# Antibody variants against the ATP synthase epsilon chain

The target is the ATP synthase epsilon chain from unclassified Hyphomicrobiales.

Target sequence: MATFQFELVSPDQLLYSAEVESVVVPGTEGEFTVLPNHAAVVTSLRNGGVILVNGAESSKEFAVFGGIAEVTNSSLTILAERTTPLKDVTTEVLDKDILTAQTYLEAARNEDEKRVLSEKIAQLEEFRHVVASRHAS

Starting antibody Fv, with heavy chain (HC) and light chain (LC) each numbered sequentially: VH: EVQLVQSGAEVKKPGSSVKVSCKASGYAAFMFSIHWVRQAPGQGLEWIGEIDLEKGVTKYNQKFKDRATLTVDKSTSTAYMELSSLRSEDTAVYYCARTFAGFSNVGFDVWGQGTLVTVSS VL: DIQMTQSPSSVSASVGDRVTITCKASQSISDWLAWYQQKPGKSPKLLIYKASNLASGVPSRFSDSGSGTDFTLTISSLQPEDFATYFCQQTYSDLATFGGGTKVEIK

In silico complex, binder last:
């Protein structure tokens, strides 16, 4: 099988590097698959998108929030602000975090704190939706 | 469950430094702050400081601000506390604990297991 | 800094006893107070927040009364698992401060 170099990078660290067969990239303009000799492209990543990496023997899934993908004819580099392997996250943990955040919202001291906490809860609920949809499939 | 997992016990000489790690489990760690609290043998709890895991913004207890350094590795959701110029009175269990970032009004709902730091010559 | 003064430093009690622990703040903290339980060799566990709210999974025998500067933790009927050290904490300011602790021992 033909392969290309894939790297997943955070601001300070290389998180994953391997020769892979394909990568499904959650671009802001739509999901697309990178294969060897793909045309060059640079795209932003959709928040809460999933990177699906297919190697010769296994596949891996990473959730991404923020970042860009740079595709060349021989490589793909994803620069991610936040990313995690999906196998390391459960809806049970996220539900507990959401309940905790709701407790803080109920204890908020003023309208500014309420606004900030509501925004954070919405972000947690969006990510929970991503995690739930991937575990169901 | 949500967990904070800390690095193992350390034995240090006076004048040296120690760096304790605290790994937050789960993706949503970026929405939390990590607090550091210590407890000397047979004594109460003393707050050292706080770091926001997303932005790395810190707050310090004035008692420690010249010796304590809080940092974060965002890619691993790991907070670090470094305490320099160690003395025998710094012998304590060092805990990390979390709050929702910028909001300490509920108290610390999740605590790490603690890291014993022993300072002896 | 807001100083938190806890009393007594220890209490000896039997299973079934009513136990009270007091916590005084050096200034009004309204109802922004938390209580923690700590068993030997373990990290603290949140019992009560914002003075009157039980944390998840905490038995109803634990309660708090008070506001402003004077707060009381009550264990209405002491159980074997309640032998521990208890700490109060003001959650009024960003600089966390704790009471000195109260050790509840079996008589």
């Amino acid at each position: 099988m033909a392969t290309f170099q894939f790297e997943l990078v955070s601001p300070d660290q290389l998180l994953y590097s391997a020769e892979v067969e394909s990568v499904v990239v959650p671009g802001t303009e739509g999901e697309f698959t990178v294969l060897p000799n793909h045309a060059a492209v640079v795209t932003s990543l959709r928040n809460g998108g999933v990177i699906l990496v297919n190697g010769a023997e296994s596949s891996k899934e990473f959730a991404v929030f923020g970042g860009i993908a740079e595709v060349t004819n021989s490589s793909l580099t994803i620069l991610a602000e936040r990313t995690t392997p999906l196998k390391d996250v459960t809806t049970e943990v996220l539900d507990k975090d959401i309940l905790t955040a709701q407790t803080y919202l109920e204890a908020a001291r003023n309208e500014d704190e309420k606004r900030v906490l509501s925004e954070k809860i919405a972000q947690l609920e969006e990510f929970r939706h991503v995690v739930a949809s991937r575990h169901a499939s | 469950e949500v967990q904070l997992v800390q690095s193992g016990a350390e034995v240090k000489k006076p004048g040296s430094s120690v760096k304790v790690s605290c790994k937050a489990s789960g993706y949503a760690a970026f929405m939390f702050s990590i607090h550091w609290v210590r407890q000397a043998p047979g004594q109460g709890l003393e707050w050292i400081g706080e770091i926001d895991l997303e932005k790395g913004v810190t707050k310090y207890n004035q008692k420690f601000k010249d010796r304590a350094t809080l940092t974060v590795d965002k890619s691993t959701s790991t907070a670090y506390m470094e305490l320099s110029s160690l003395r025998s009175e710094d012998t304590a269990v060092y805990y990390c604990a979390r709050t929702f970032a910028g909001f300490s009004n509920v108290g610390f709902d999740v605590w790490g297991q603690g890291t014993l730091v022993t300072v002896s010559s | 800094d807001i100083q938190m003064t806890q009393s007594p430093s220890s209490v000896s009690a039997s299973v079934g006893d009513r136990v009270t622990i007091t916590c005084k703040a050096s200034q009004s903290i309204s109802d922004w107070l938390a209580w923690y339980q700590q068993k030997p060799g373990k990290s603290p566990k949140l019992l009560i927040y914002k003075a009157s709210n039980l944390a998840s999974g905490v038995p109803s025998r634990f309660s708090d009364s008070g506001s402003g500067t004077d707060f009381t933790l009550t264990i209405s009927s002491l159980q074997p698992e309640d032998f521990a050290t208890y700490f109060c904490q003001q959650t009024y300011s960003d600089l966390a401060t704790f009471g000195g602790g109260t050790k509840v021992e079996i008589k």

Every structure and outcome here is a computed prediction, not a measurement.

## LC L to S at position 95

Is swapping L to S at LC position 95 predicted to strengthen or weaken binding? Neither; predicted binding stays about the same. This CDR-L3 position makes no steady target contact with either side chain, so the starting design stays.

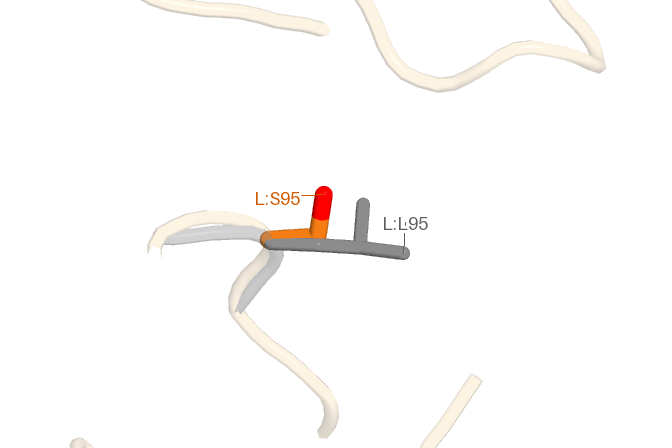
LC L to S at position 95, with the old binder laid onto the new pose: old side chain gray, new orange, and target residues, blue elsewhere, too distant to draw. Here and below, any dashes link polar atoms that lie close in one sampled model; the description keeps to bonds found in a majority of the models.

## HC G to L at position 107 and LC Y to E at position 49

How's predicted binding affected by G to L at HC position 107 plus Y to E at LC position 49? It isn't, really. In CDR-H3, HC G107 only grazes target Y104, whereas the leucine makes a backbone hydrogen bond to it. Meanwhile, the LC framework tyrosine's packing against target T103 disappears. Gain and loss may cancel, and neither swap is kept.

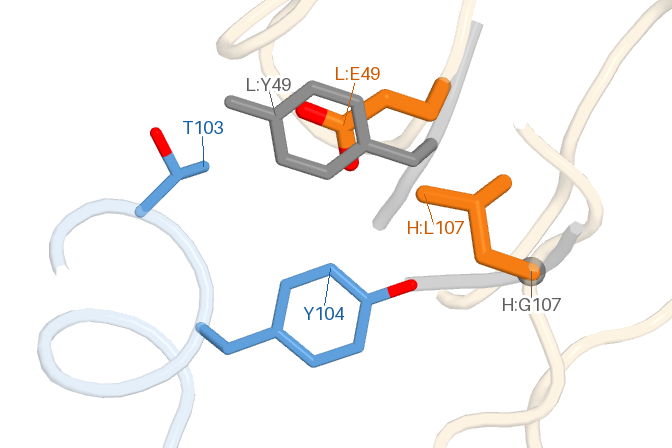
HC G to L at position 107 and LC Y to E at position 49, with target T103 and Y104.

## HC E to R at position 54

Is the variant with E to R at HC position 54 a stronger predicted binder than the best design so far? No, equivalent. This CDR-H2 residue goes from brushing target R82 to brushing target D12, perhaps too lightly for the charge reversal to matter. The glutamate stays.

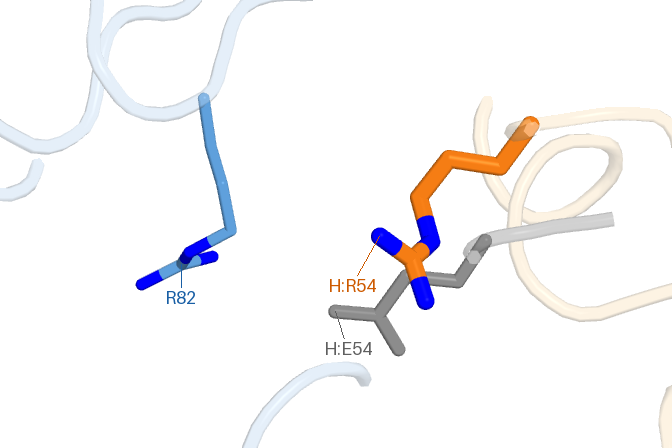
HC E to R at position 54, with target R82.

## HC F to N at position 100

Does F to N at HC position 100 strengthen or weaken binding? It is predicted to weaken it. HC F100, in CDR-H3, nestles against target A101, Y104, L117 and K120, and its backbone hydrogen-bonds to that tyrosine. A small, polar asparagine probably cannot cover this largely greasy helical surface, though the variant's pose is too uncertain to read contacts from. The phenylalanine stays.

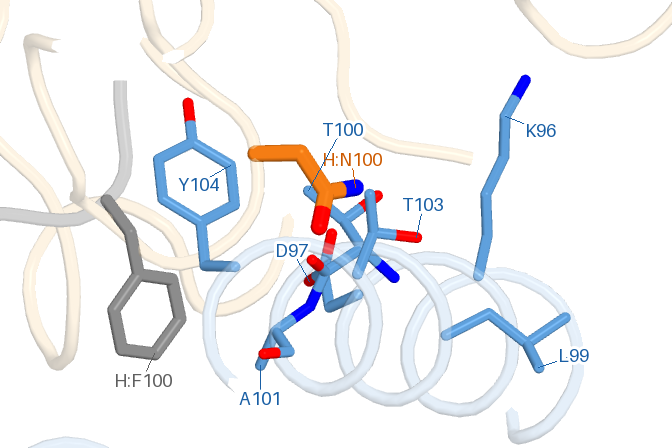
HC F to N at position 100, laid onto the earlier design's pose, with target residues including T100, A101 and Y104.

## HC Y to G at position 27

How's predicted binding affected by Y to G at HC position 27? Positively, by a large margin. The CDR-H1 tyrosine lies against target F65, T84, V89 and F127, while glycine only skims target V89, V93, L94, D97 and F127.

Its neighbours step in: HC A28 now meets target F127, and HC F30 meets target T84 and F127. Removing the bulky ring may let the loop settle more comfortably onto this patch. This variant becomes the best design so far.

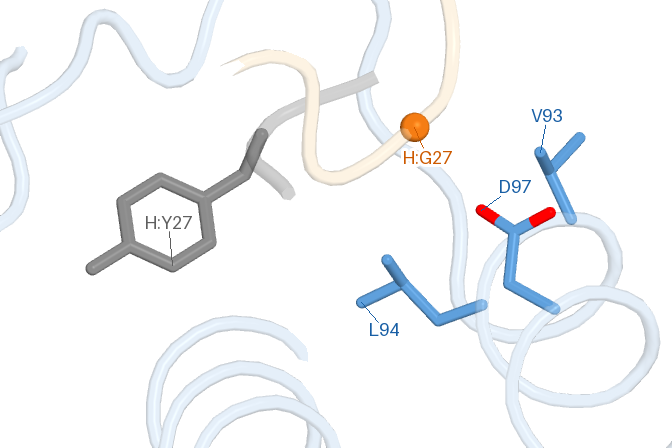
HC Y to G at position 27, with the old binder laid onto the new pose, beside target V93, L94 and D97.

## HC A to I at position 28

Does A to I at HC position 28 make a stronger predicted binder? No, an equivalent one. Isoleucine keeps alanine's contact with target F127 and adds target T84, V89 and L94. However, HC K74 loses its hold on target S10 and Q13, which may offset the extra packing. The swap is dropped.

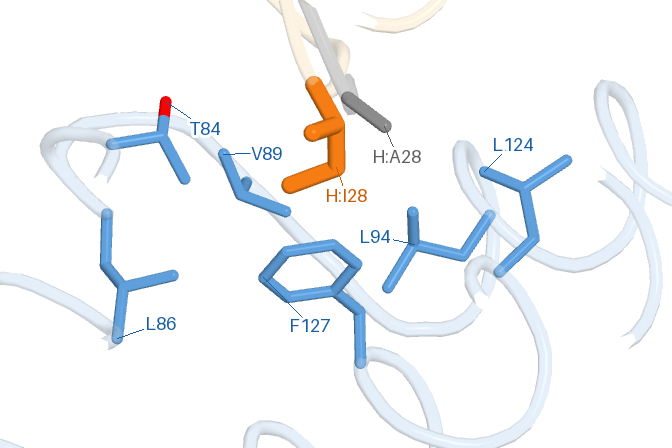
HC A to I at position 28, with target residues including T84, V89, L94 and F127.

## HC D to S at position 109

Is D to S at HC position 109 expected to strengthen or weaken binding? It is expected to weaken it. The CDR-H3 aspartate hydrogen-bonds to target Y104, whereas serine, possibly too short, makes no lasting contact. HC N105 gains packing against target R109, but HC E54 loses a salt bridge to target R82. The aspartate stays.

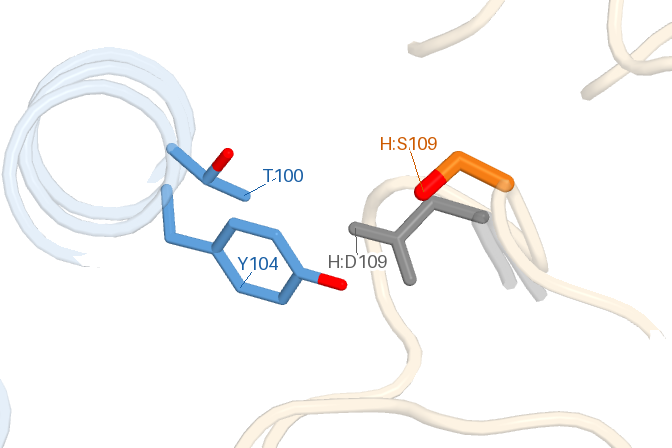
HC D to S at position 109, with target T100 and Y104.

## LC W to Y at position 32

How's modelled binding affected by W to Y at LC position 32? Positively. In the best design so far, this CDR-L1 tryptophan only brushes target E113. Tyrosine hydrogen-bonds to it, plausibly because its hydroxyl is well placed for the carboxylate. Backbone hydrogen bonds also appear from HC G26 to target T90 and from HC A101 to target K120. The swap is carried forward.

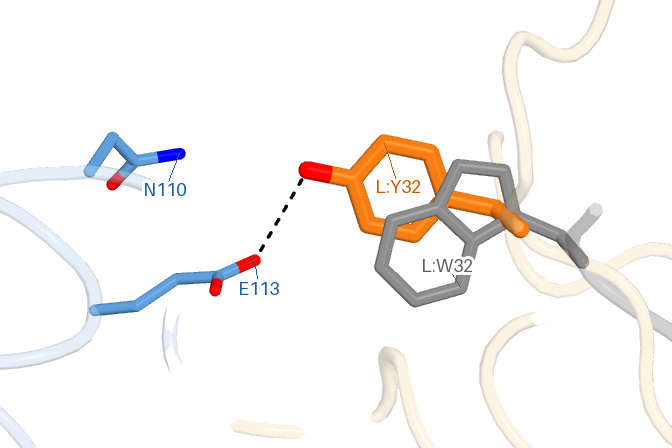
LC W to Y at position 32, with target N110 and E113.

## HC K to Y at position 55

Is the variant with K to Y at HC position 55 a stronger predicted binder? No, weaker. Both residues hardly reach target D12, so local contacts explain little, although lysine's charge may suit that acidic neighbour. Elsewhere, hydrogen bonds from HC G26, A101 and D109 give way to other contacts. The lysine stays.

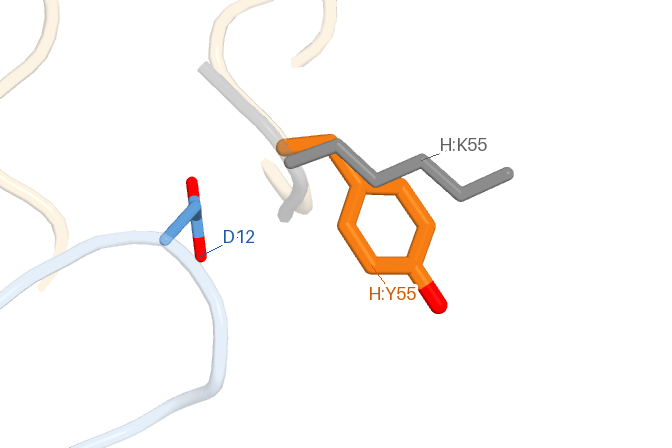
HC K to Y at position 55, with target D12.

## HC A to F at position 28

Does A to F at HC position 28 strengthen or weaken binding? It is predicted to weaken it. The ring adds target T84 and L124 to alanine's contact with target F127. But HC F30 loses that same target phenylalanine, and the backbone bonds from HC G26 and A101 vanish. In this setting, the ring may compete with its neighbours. The variant is set aside.

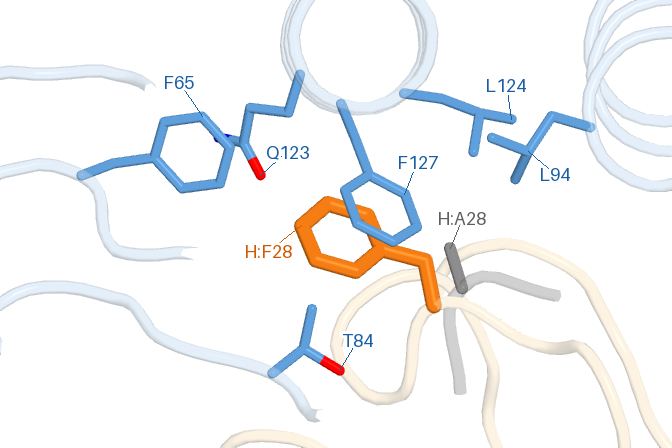
HC A to F at position 28, with target residues including T84, L124 and F127.

## HC D to M at position 109

How's predicted binding affected by D to M at HC position 109? Negatively. Methionine merely grazes target T100 and Y104, giving up aspartate's hydrogen bond, and LC D31 loses its salt bridge to target R109. Together with the serine variant, this suggests that a carboxylate is the better partner for the target tyrosine. The aspartate stays.

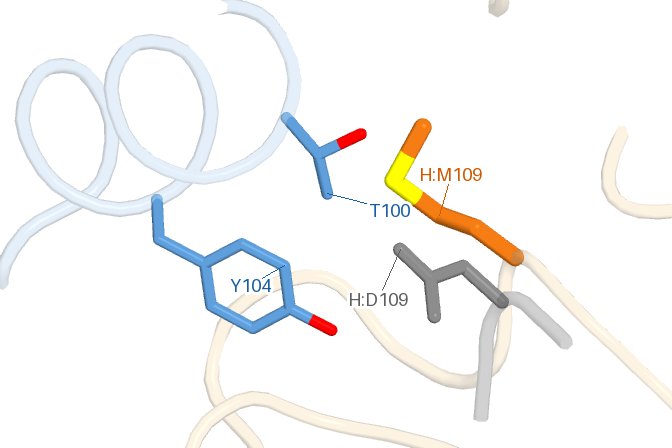
HC D to M at position 109, with target T100 and Y104.

## LC D to S at position 31

Does D to S at LC position 31 make a stronger predicted binder? No, a weaker one. The CDR-L1 aspartate rests against target R109 and forms a salt bridge with it, while neutral serine holds no steady contact. Losing the charge pair is the likely cause, though several HC hydrogen bonds also shift. The swap is dropped.

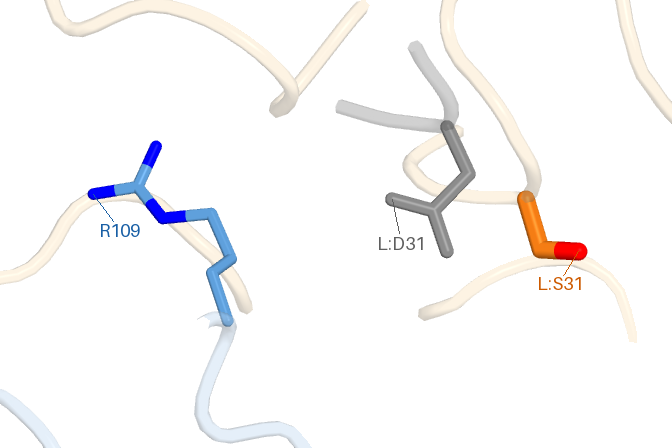
LC D to S at position 31, with target R109.

## HC A to F at position 28 and LC K to S at position 50

Do A to F at HC position 28 and K to S at LC position 50 together strengthen or weaken binding? They are predicted to strengthen it. LC K50, in CDR-L2, hydrogen-bonds to the backbone of target A107, leans on target R109 and salt-bridges to target E113. Serine gives all that up.

HC position 28 trades packing against target F127 for a backbone hydrogen bond to target T84. HC F30 moves from target T84 and F127 to F65, and HC E54 gains a salt bridge to target K120 and a hydrogen bond to target Q123.

Since the phenylalanine alone fares worse, the smaller LC residue may let the antibody shift to accommodate it. Serine is untested alone, so the credit goes to the pair, and both are kept.

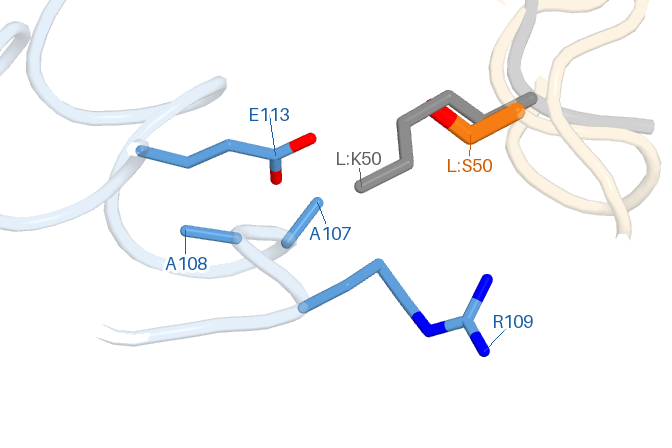
LC K to S at position 50, with target A107, A108, R109 and E113.

## HC R to Y at position 98

How's predicted binding affected by R to Y at HC position 98? Very negatively. The CDR-H3 arginine forms a salt bridge with target D97, while uncharged tyrosine finds no stable partner. HC F28 also loses its bond to target T84, and HC M31 leaves target K120 and Q123, suggesting that the bridge helps position CDR-H1. The arginine stays.

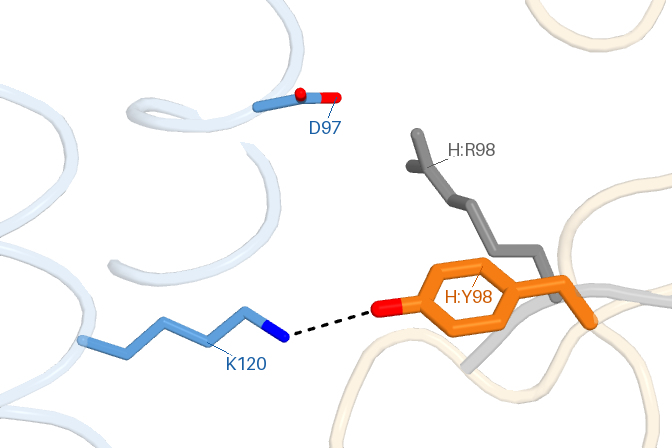
HC R to Y at position 98, with target D97 and K120.

## The resulting design

The best design overall carries Y to G at HC position 27, A to F at HC position 28, W to Y at LC position 32 and K to S at LC position 50. It is predicted to bind far better than the start, with a confidently modelled interface.

Final sequence: VH: EVQLVQSGAEVKKPGSSVKVSCKASGGFAFMFSIHWVRQAPGQGLEWIGEIDLEKGVTKYNQKFKDRATLTVDKSTSTAYMELSSLRSEDTAVYYCARTFAGFSNVGFDVWGQGTLVTVSS VL: DIQMTQSPSSVSASVGDRVTITCKASQSISDYLAWYQQKPGKSPKLLIYSASNLASGVPSRFSDSGSGTDFTLTISSLQPEDFATYFCQQTYSDLATFGGGTKVEIK

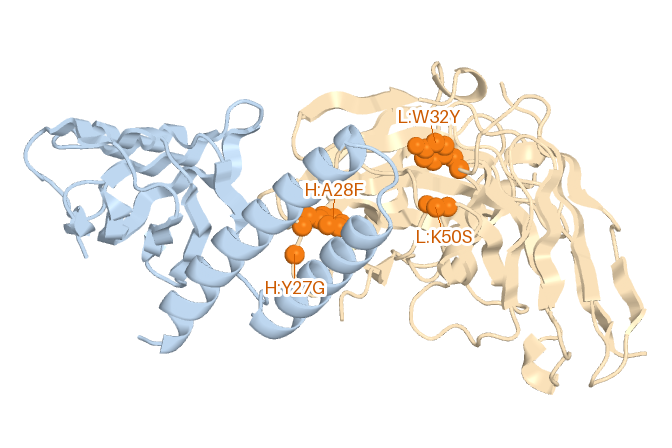
The whole final complex, target pale blue and binder pale orange, with side chains that differ from the start as orange spheres.

## What this target wants

The predictions favor hydrophobic side chains against the target's helices. Aromatic HC F100 sits by target A101, Y104 and K120. HC M31, F103 and V106 add helical packing, though no variant tests them.

Around that core, they favor matched polar partners: positive HC R98 for target D97, negative LC D31 for target R109, the HC D109 carboxylate for target Y104, and the LC Y32 hydroxyl for target E113. In CDR-H1, they prefer glycine to tyrosine at HC position 27, and favor HC F28 when paired with LC S50.

Avoid removing those charged partners, replacing HC F100 with a small polar residue, or trading HC K55 for tyrosine. Be wary, too, of adding bulk just to touch more target: in these models, a side chain's extra contacts can come at its neighbours' expense.